Biochemist: The target is a bacterial DUF7718 domain-containing protein, possibly just one domain of it.

Target sequence: MGEKFWIQDFETGLDRLRVHFISDHGQIKAIFVIQYEAYIDGKWRPIIRFDEAHGFFHKDIMSPSGEKEKIAKSESDKGLALTQAIEDIKNQWRSYRQRYEDKYYGNK

Starting nanobody: QLQLVESGGGLVQAGGSLRLSCTASGSIFDAGWFRQGPGKEREFVAYILAEDDSTYYADSVKGRFTISRDNAKNTLYLQMNSLKSEDTAVYYCAALEDRDSIERVWGKGTRVTVSS

Folding the sequences together gives this model.
């Protein structure tokens, strides 16, 4: 059983991707977390998380208030789900950060 | 340096229950339980995420095992119910020291033997 865990810093050094999953014989068995994290006001904060908690693959959009918006994902192939989640974050992390910061600092 | 010490292992009859504890010398982040049966590779059992206590289980233990933690005591637990002979293994806890850690710290393990 293979475990994959890594953190990939983005070019800013203040934004990063966290990936943690279990594979066996080349197949994904469990996706623990695929998360975009941002360094905001002295802390690394979770902004976007994909995981399989509660028995289905979903995307959580975090708010500074502690609220989460859960979006169910329909992809049943775990390998493709993993790839799509990573690409979602890599393509959109700046937008996710801006939305979170607007709420955190109260900007207009 | 973070240290992890497992306890609660022992000999138990099939169908019985055990509760394992993993006491950490300091605070821990994402953490879980792994096991290695005789002549087998180490395998994932259960995991809990620090940020919201989300839990994950291997298919072989779903519905029978429950992972939990007590942050005030820096302790991770594994409640094992309806034990089977195939659950016989050395059980290890493993944890990240903090959000920035990329290597997990491992305990030395506690032996669980399930007799028929």
């Amino acid at each position: 059983m293979g475990e994959k865990f890594w953190i990939q810093d983005f070019e800013t050094g203040l934004d990063r991707l966290r990936v943690h999953f279990i594979s066996d014989h080349g197949q994904i068995k469990a996706i623990f977390v695929i998360q975009y994290e941002a360094y905001i006001d002295g802390k690394w904060r979770p902004i976007i998380r994909f995981d399989e908690a509660h028995g289905f693959f979903h995307k959580d959009i975090m708010s500074p208030s502690g609220e989460k918006e859960k979006i169910a994902k329909s992809e049943s192939d775990k390998g493709l789900a993993l790839t799509q989640a990573i690409e979602d974050i890599k393509n959109q992390w700046r937008s996710y950060r801006q939305r979170y910061e607007d709420k955190y600092y109260g900007n207009k | 340096q973070l240290q992890l010490v497992e306890s609660g292992g022992g000999l138990v009859q099939a169908g019985g229950s055990l509760r394992l504890s993993c006491t950490a010398s300091g605070s821990i982040f994402d953490a879980g339980w792994f096991r290695q049966g005789p002549g087998k590779e180490r395998e994932f059992v259960a995991y809990i995420l620090a940020e919201d206590d989300s839990t994950y289980y291997a298919d072989s233990v779903k519905g029978r095992f429950t992972i939990s933690r007590d942050n005030a005591k820096n302790t991770l637990y594994l409640q094992m119910n309806s034990l089977k002979s195939e659950d016989t293994a050395v059980y290890y806890c493993a944890a990240l020291e903090d959000r920035d850690s990329i290597e997990r710290v491992w305990g030395k393990g506690t032996r669980v033997t399930v007799s028929s």

What is the site like?

Structural biologist: It is mostly strands, mixing hydrophobic residues such as target Phe5 and Phe32 with charged ones such as Glu3, Glu37 and Arg49. All structures and outcomes here are computed, not measured, and may be mistaken. Numbering runs sequentially along each chain, with no antibody scheme, and residues are the binder's unless I say target.

Biochemist: What does p.Arg104Gln do?

Structural biologist: It gives a far better predicted binder and is carried forward. Arginine forms a salt bridge with target Glu3, whereas glutamine hydrogen-bonds to it and packs against it. Phe34 and Glu41 also gain contacts with target Met1, so the benefit may extend beyond one side chain.

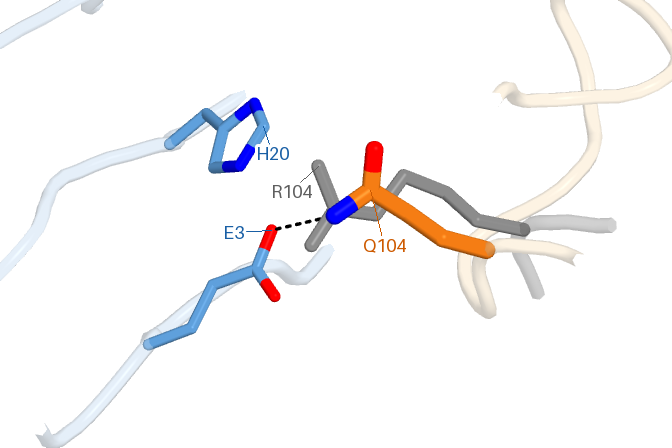
p.Arg104Gln near target Glu3 and His20, with the old side chain gray, the new orange and target residues blue. Throughout, dashed lines are the polar contacts of just the one model drawn; the discussion ignores those that don't recur across predictions.

Biochemist: And p.Glu51Met?

Structural biologist: That mutant is a far poorer predicted binder, with no reliable placement on the target. Glu51 hydrogen-bonds to target Gln35, and methionine probably cannot replace a carboxylate in these polar surroundings.

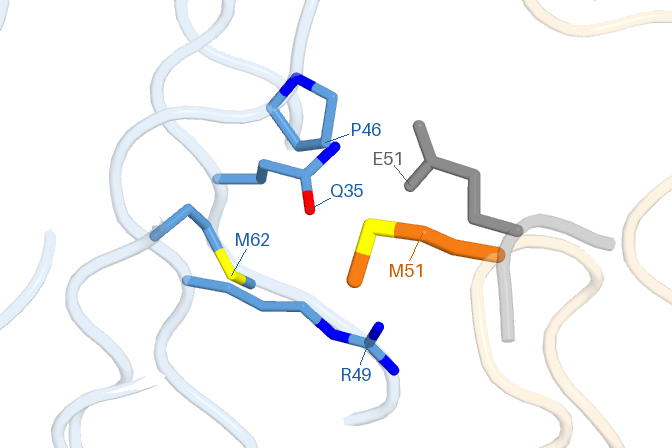
p.Glu51Met near target Gln35, Pro46 and Arg49.

Biochemist: How about p.Ile102Tyr with p.Gln104Asn?

Structural biologist: The pair makes a poorer predicted binder. Tyr102 still rests on target Ile7, while the shorter Asn104 keeps the hydrogen bond to target Glu3 but loses the packing. Either change could be responsible.

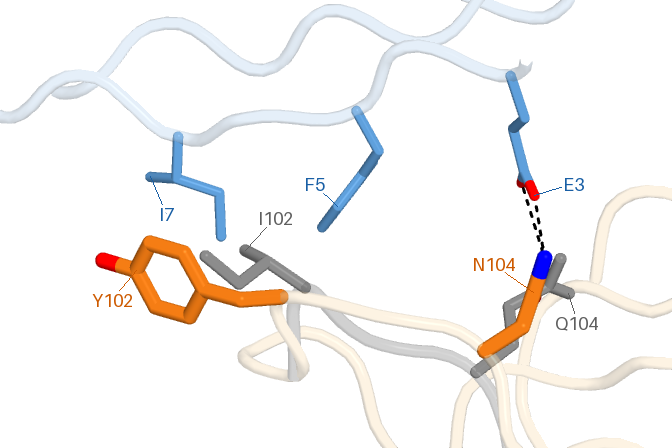
p.Ile102Tyr and p.Gln104Asn beside target Glu3, Phe5 and Ile7.

Biochemist: What happens with p.Tyr47Val?

Structural biologist: It is a much poorer predicted binder, and its docking is uncertain. Tyr47 lies against target His20 and Phe32, rings that valine is probably too small to cover.

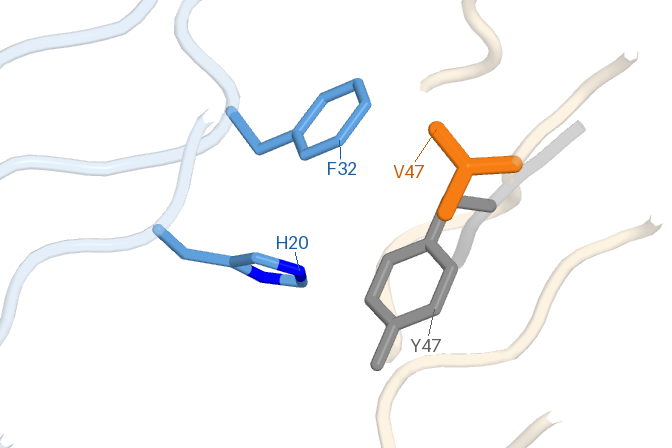
p.Tyr47Val beside target His20 and Phe32.

Biochemist: And p.Glu51Val plus p.Arg99Asp?

Structural biologist: Also a far poorer predicted binder, without a dependable pose. Valine removes the partner of target Gln35. Arg99 forms a salt bridge with target Glu37 and leans on target Trp44, and aspartate might repel that glutamate.

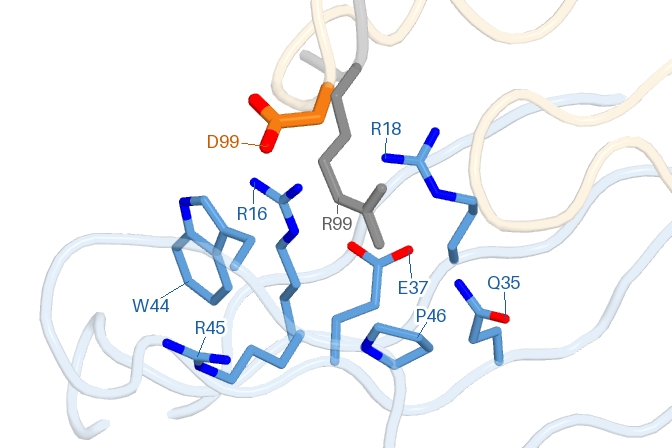
p.Arg99Asp among target Arg16, Arg18, Glu37 and Trp44.

Biochemist: What about p.Leu96Asn with p.Arg99Lys?

Structural biologist: The result is a far poorer predicted binder that cannot be placed with confidence. Leu96 touches target Phe5, which may not suit polar asparagine. Lysine keeps the charge but lacks arginine's flat guanidinium group. The two effects cannot be separated here.

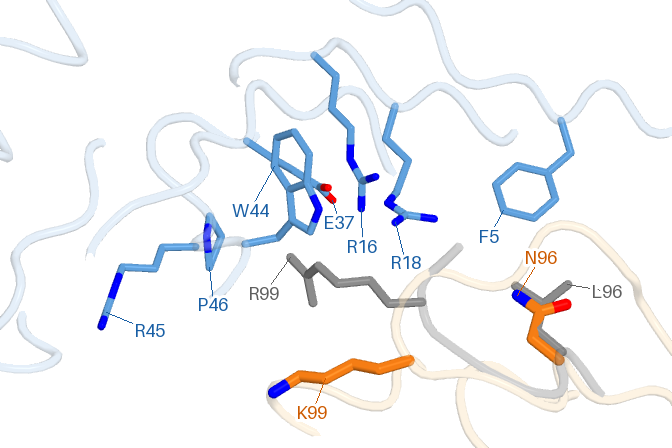
p.Leu96Asn and p.Arg99Lys laid onto the earlier design's pose, near target Phe5, Glu37 and Trp44.

Biochemist: How does p.Tyr47Glu fare?

Structural biologist: It is a much poorer predicted binder, with no clear bound arrangement. Neither valine nor glutamate replaces tyrosine, suggesting that target His20 and Phe32 favor an aromatic partner.

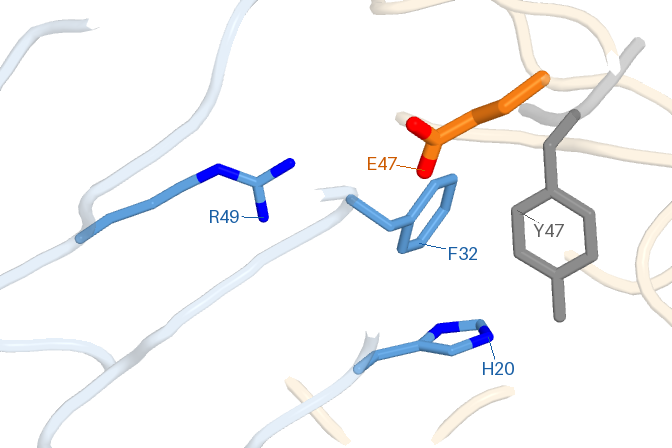
p.Tyr47Glu near target His20, Phe32 and Arg49.

Biochemist: And p.Glu51Asp with p.Ser54Thr?

Structural biologist: This is a better predicted binder and becomes the best design so far. Asp51 keeps the hydrogen bond to target Gln35 and packs against target Pro46. Ser54 only grazes target Arg49, whereas Thr54 hydrogen-bonds to it. Both changes may contribute.

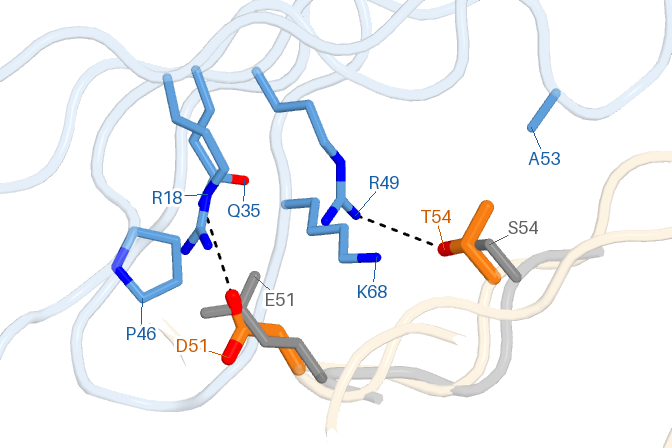
p.Glu51Asp and p.Ser54Thr near target Gln35, Pro46 and Arg49.

Biochemist: What of p.Tyr47Val, p.Tyr56Leu and p.Leu96Arg together?

Structural biologist: They give a far poorer predicted binder whose position is unresolved. Two rings that contact target Phe32 disappear, and a charge replaces the leucine beside target Phe5. Val47, already damaging alone, could be explanation enough.

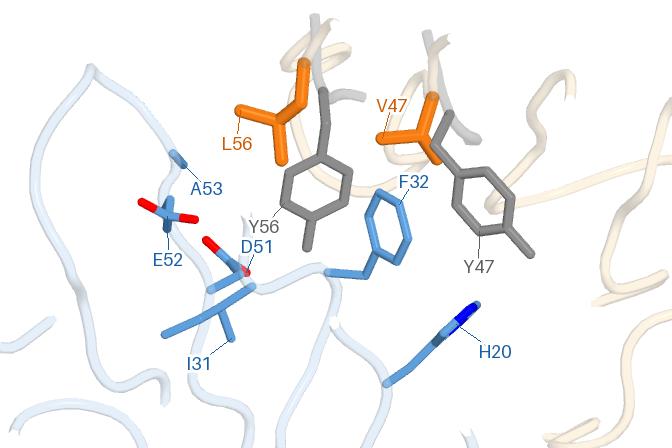
p.Tyr47Val and p.Tyr56Leu around target His20, Phe32 and Ala53.

Biochemist: And p.Asp51His, p.Asp52Gln and p.Gln104Val?

Structural biologist: Again a far poorer predicted binder, with no trustworthy pose. The old side chains hydrogen-bond to target Gln35 and Glu3 and form salt bridges with target Arg49 and Lys68. Removing so many polar partners is plausibly costly.

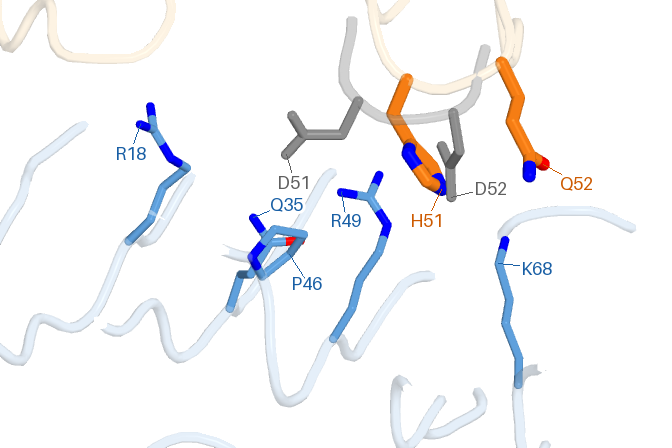
p.Asp51His and p.Asp52Gln near target Gln35, Arg49 and Lys68.

Biochemist: How about p.Asp51Glu, p.Asp52Tyr and p.Tyr56His?

Structural biologist: That mutant is a better predicted binder, and all three changes are kept. Tyr52 trades salt bridges for packing against target Arg49, Met62 and Lys68, whose long side chains can support a ring. Glu51 adds a backbone hydrogen bond to target Arg49. His56 keeps the hydrogen bond to target Phe32's backbone, loses one to target Asp51 and gains contact with target Glu52. No single change can take the credit.

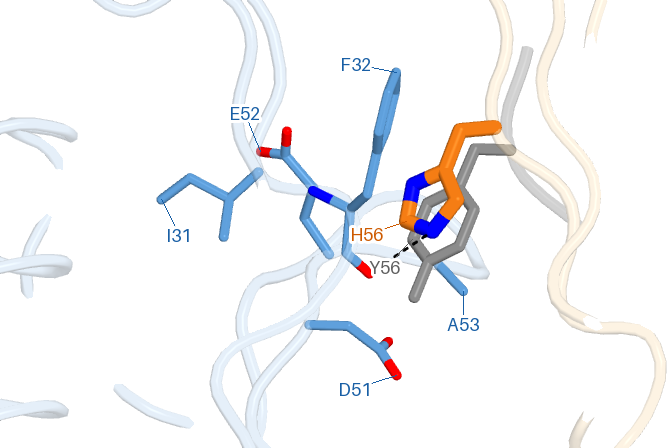
p.Tyr56His beside target Phe32, Asp51, Glu52 and Ala53.

Biochemist: What do p.Glu51Ile and p.Tyr52Val do?

Structural biologist: They yield a much poorer predicted binder with uncertain docking. Isoleucine's side chain cannot hydrogen-bond to target Gln35, and valine probably cannot span the surface Tyr52 covers.

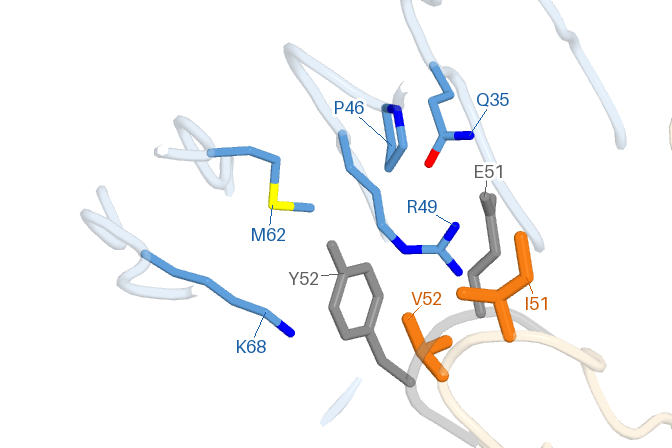
p.Glu51Ile and p.Tyr52Val near target Gln35, Arg49, Met62 and Lys68.

Biochemist: And p.Leu49Asp, p.Tyr52Lys and p.Gln104Lys?

Structural biologist: A far poorer predicted binder, again not reliably placed. An acid replaces the leucine against hydrophobic target Phe32 and Val33, Lys52 may repel target Arg49 and Lys68, and target Glu3 loses its glutamine partner.

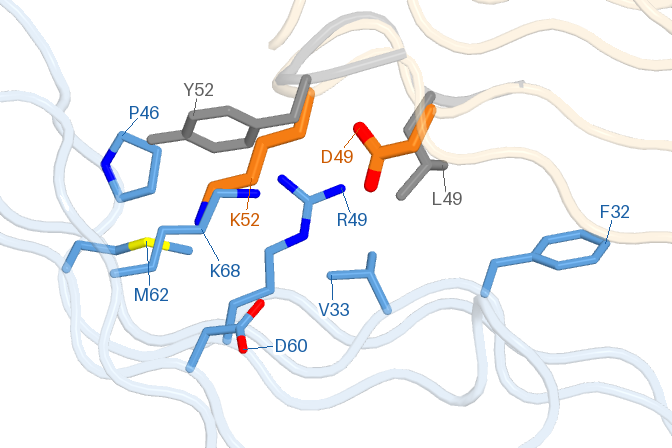
p.Leu49Asp and p.Tyr52Lys laid onto the earlier design's pose, near target Phe32, Val33, Arg49 and Lys68.

Biochemist: What about p.Thr55Tyr with p.Ile102Met?

Structural biologist: It is a poorer predicted binder. Thr55 just brushes target Ala53, and tyrosine finds no consistent contact. Ile102 here reaches target Phe5 and Ile7, but methionine meets only the latter. Glu51 also loses its hydrogen bond to target Gln35.

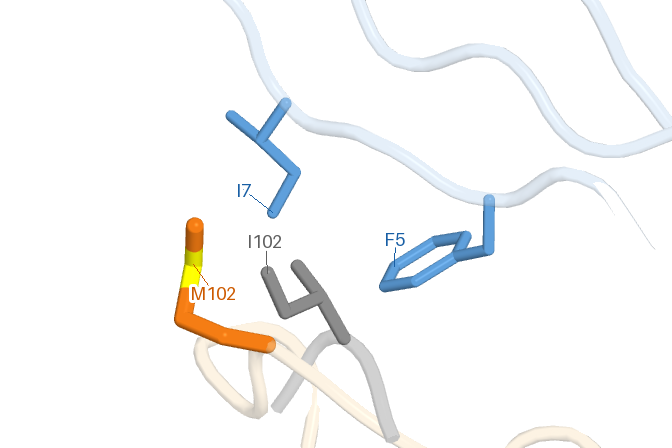
p.Ile102Met beside target Phe5 and Ile7.

Biochemist: And p.Leu96Val with p.Arg99Lys?

Structural biologist: As a predicted binder it is about equal, so neither change is kept. Val96 scarcely reaches target Phe5. Lys99 loses the salt bridge but packs against target Glu37 and Trp44 and hydrogen-bonds to the latter's backbone, which may compensate.

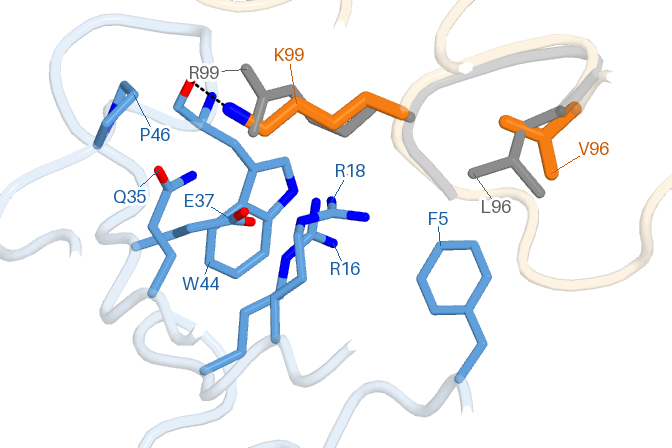
p.Leu96Val and p.Arg99Lys near target Phe5, Glu37 and Trp44.

Biochemist: What does p.Arg99Glu do?

Structural biologist: It makes a far poorer predicted binder, and the pose moves. The backbone hydrogen bond to target Arg18 survives, but contacts with target Glu37 and Trp44 vanish. These seem to matter more than relieving like-charge repulsion from target Arg16 and Arg18.

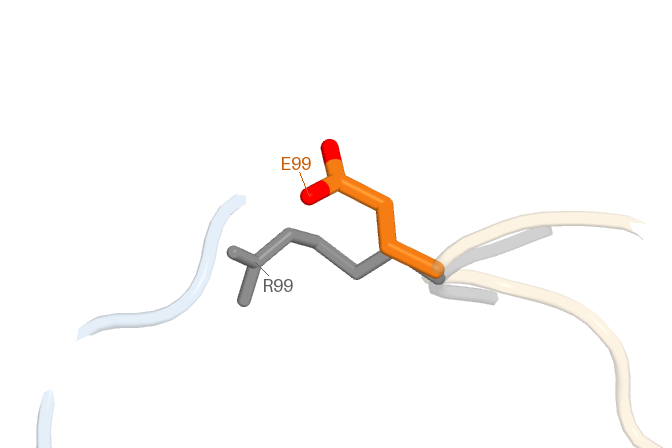
p.Arg99Glu, with the old binder laid onto the new pose.

Biochemist: How about p.Tyr52Asp with p.Arg99Lys?

Structural biologist: That is a much poorer predicted binder. Asp52 pairs with target Arg49 but gives up the ring's packing and sits near negatively charged target Asp51. This time Lys99 keeps only the backbone bond to target Arg18.

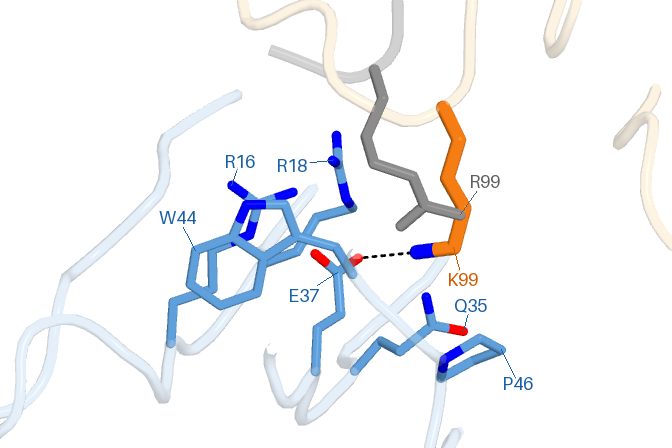
p.Arg99Lys among target Arg18, Glu37 and Trp44.

Biochemist: And p.Glu51Asp with p.Tyr52Asp?

Structural biologist: It is a comparable predicted binder, so the best design so far stands. Asp51 lacks the hydrogen bond to target Gln35, but Asp52 forms salt bridges with target Arg49 and Lys68, perhaps offsetting the lost ring.

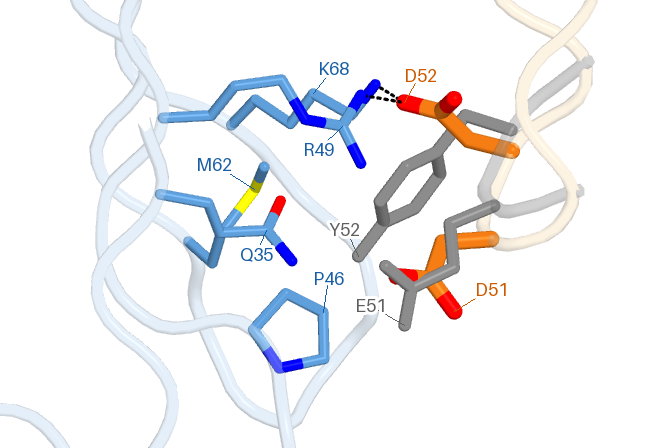
p.Glu51Asp and p.Tyr52Asp near target Gln35, Arg49 and Lys68.

Biochemist: What about p.Glu51Asp, p.Tyr52Asp and p.Leu96Ala?

Structural biologist: This too is a similar predicted binder and is not adopted. Asp52 makes the same salt bridges, and alanine still touches target Phe5, suggesting that leucine's bulk is dispensable.

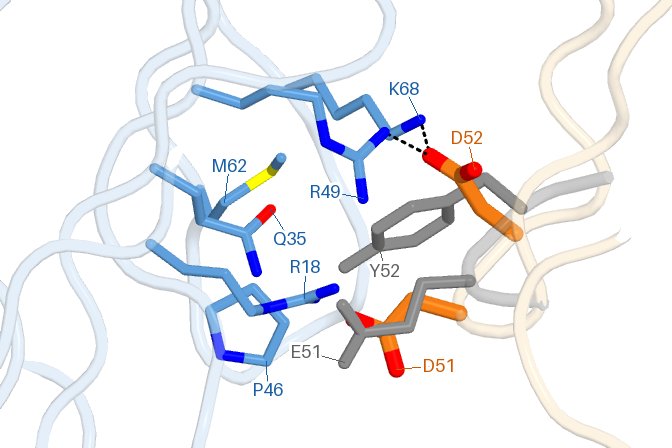
p.Glu51Asp and p.Tyr52Asp beside target Pro46, Arg49 and Lys68.

Biochemist: Which design is best overall?

Structural biologist: The one carrying p.Asp52Tyr, p.Ser54Thr, p.Tyr56His and p.Arg104Gln. It is a far better predicted binder than the start, with a confidently modelled interface.

Its sequence: QLQLVESGGGLVQAGGSLRLSCTASGSIFDAGWFRQGPGKEREFVAYILAEYDTTHYADSVKGRFTISRDNAKNTLYLQMNSLKSEDTAVYYCAALEDRDSIEQVWGKGTRVTVSS

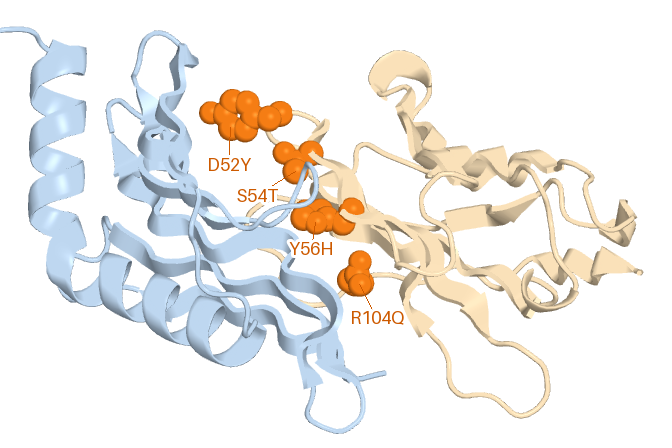
The final complex, target pale blue and binder pale orange, with side chains that differ from the start as orange spheres.

Biochemist: So what does this target want from a binder?

Structural biologist: The predictions favor covering target Phe32 with Phe44, Tyr47, Leu49 and a ring at 56. Single changes give the clearest preferences: tyrosine at 47, an acid at 51, glutamine over arginine at 104, and arginine over glutamate at 99, beside target Glu37 and Trp44.

Combined changes suggest that the patch around target Arg49 and Lys68 suits Thr54 with either Tyr52 or aspartates at both 51 and 52. Target Phe5 and Ile7 appear to favor Ile102 and a nonpolar residue at 96, even a small one. Lysine at 99 is unreliable. The predictions argue against losing the ring at 47, placing a hydrophobic residue at 51, or putting an acid at 99.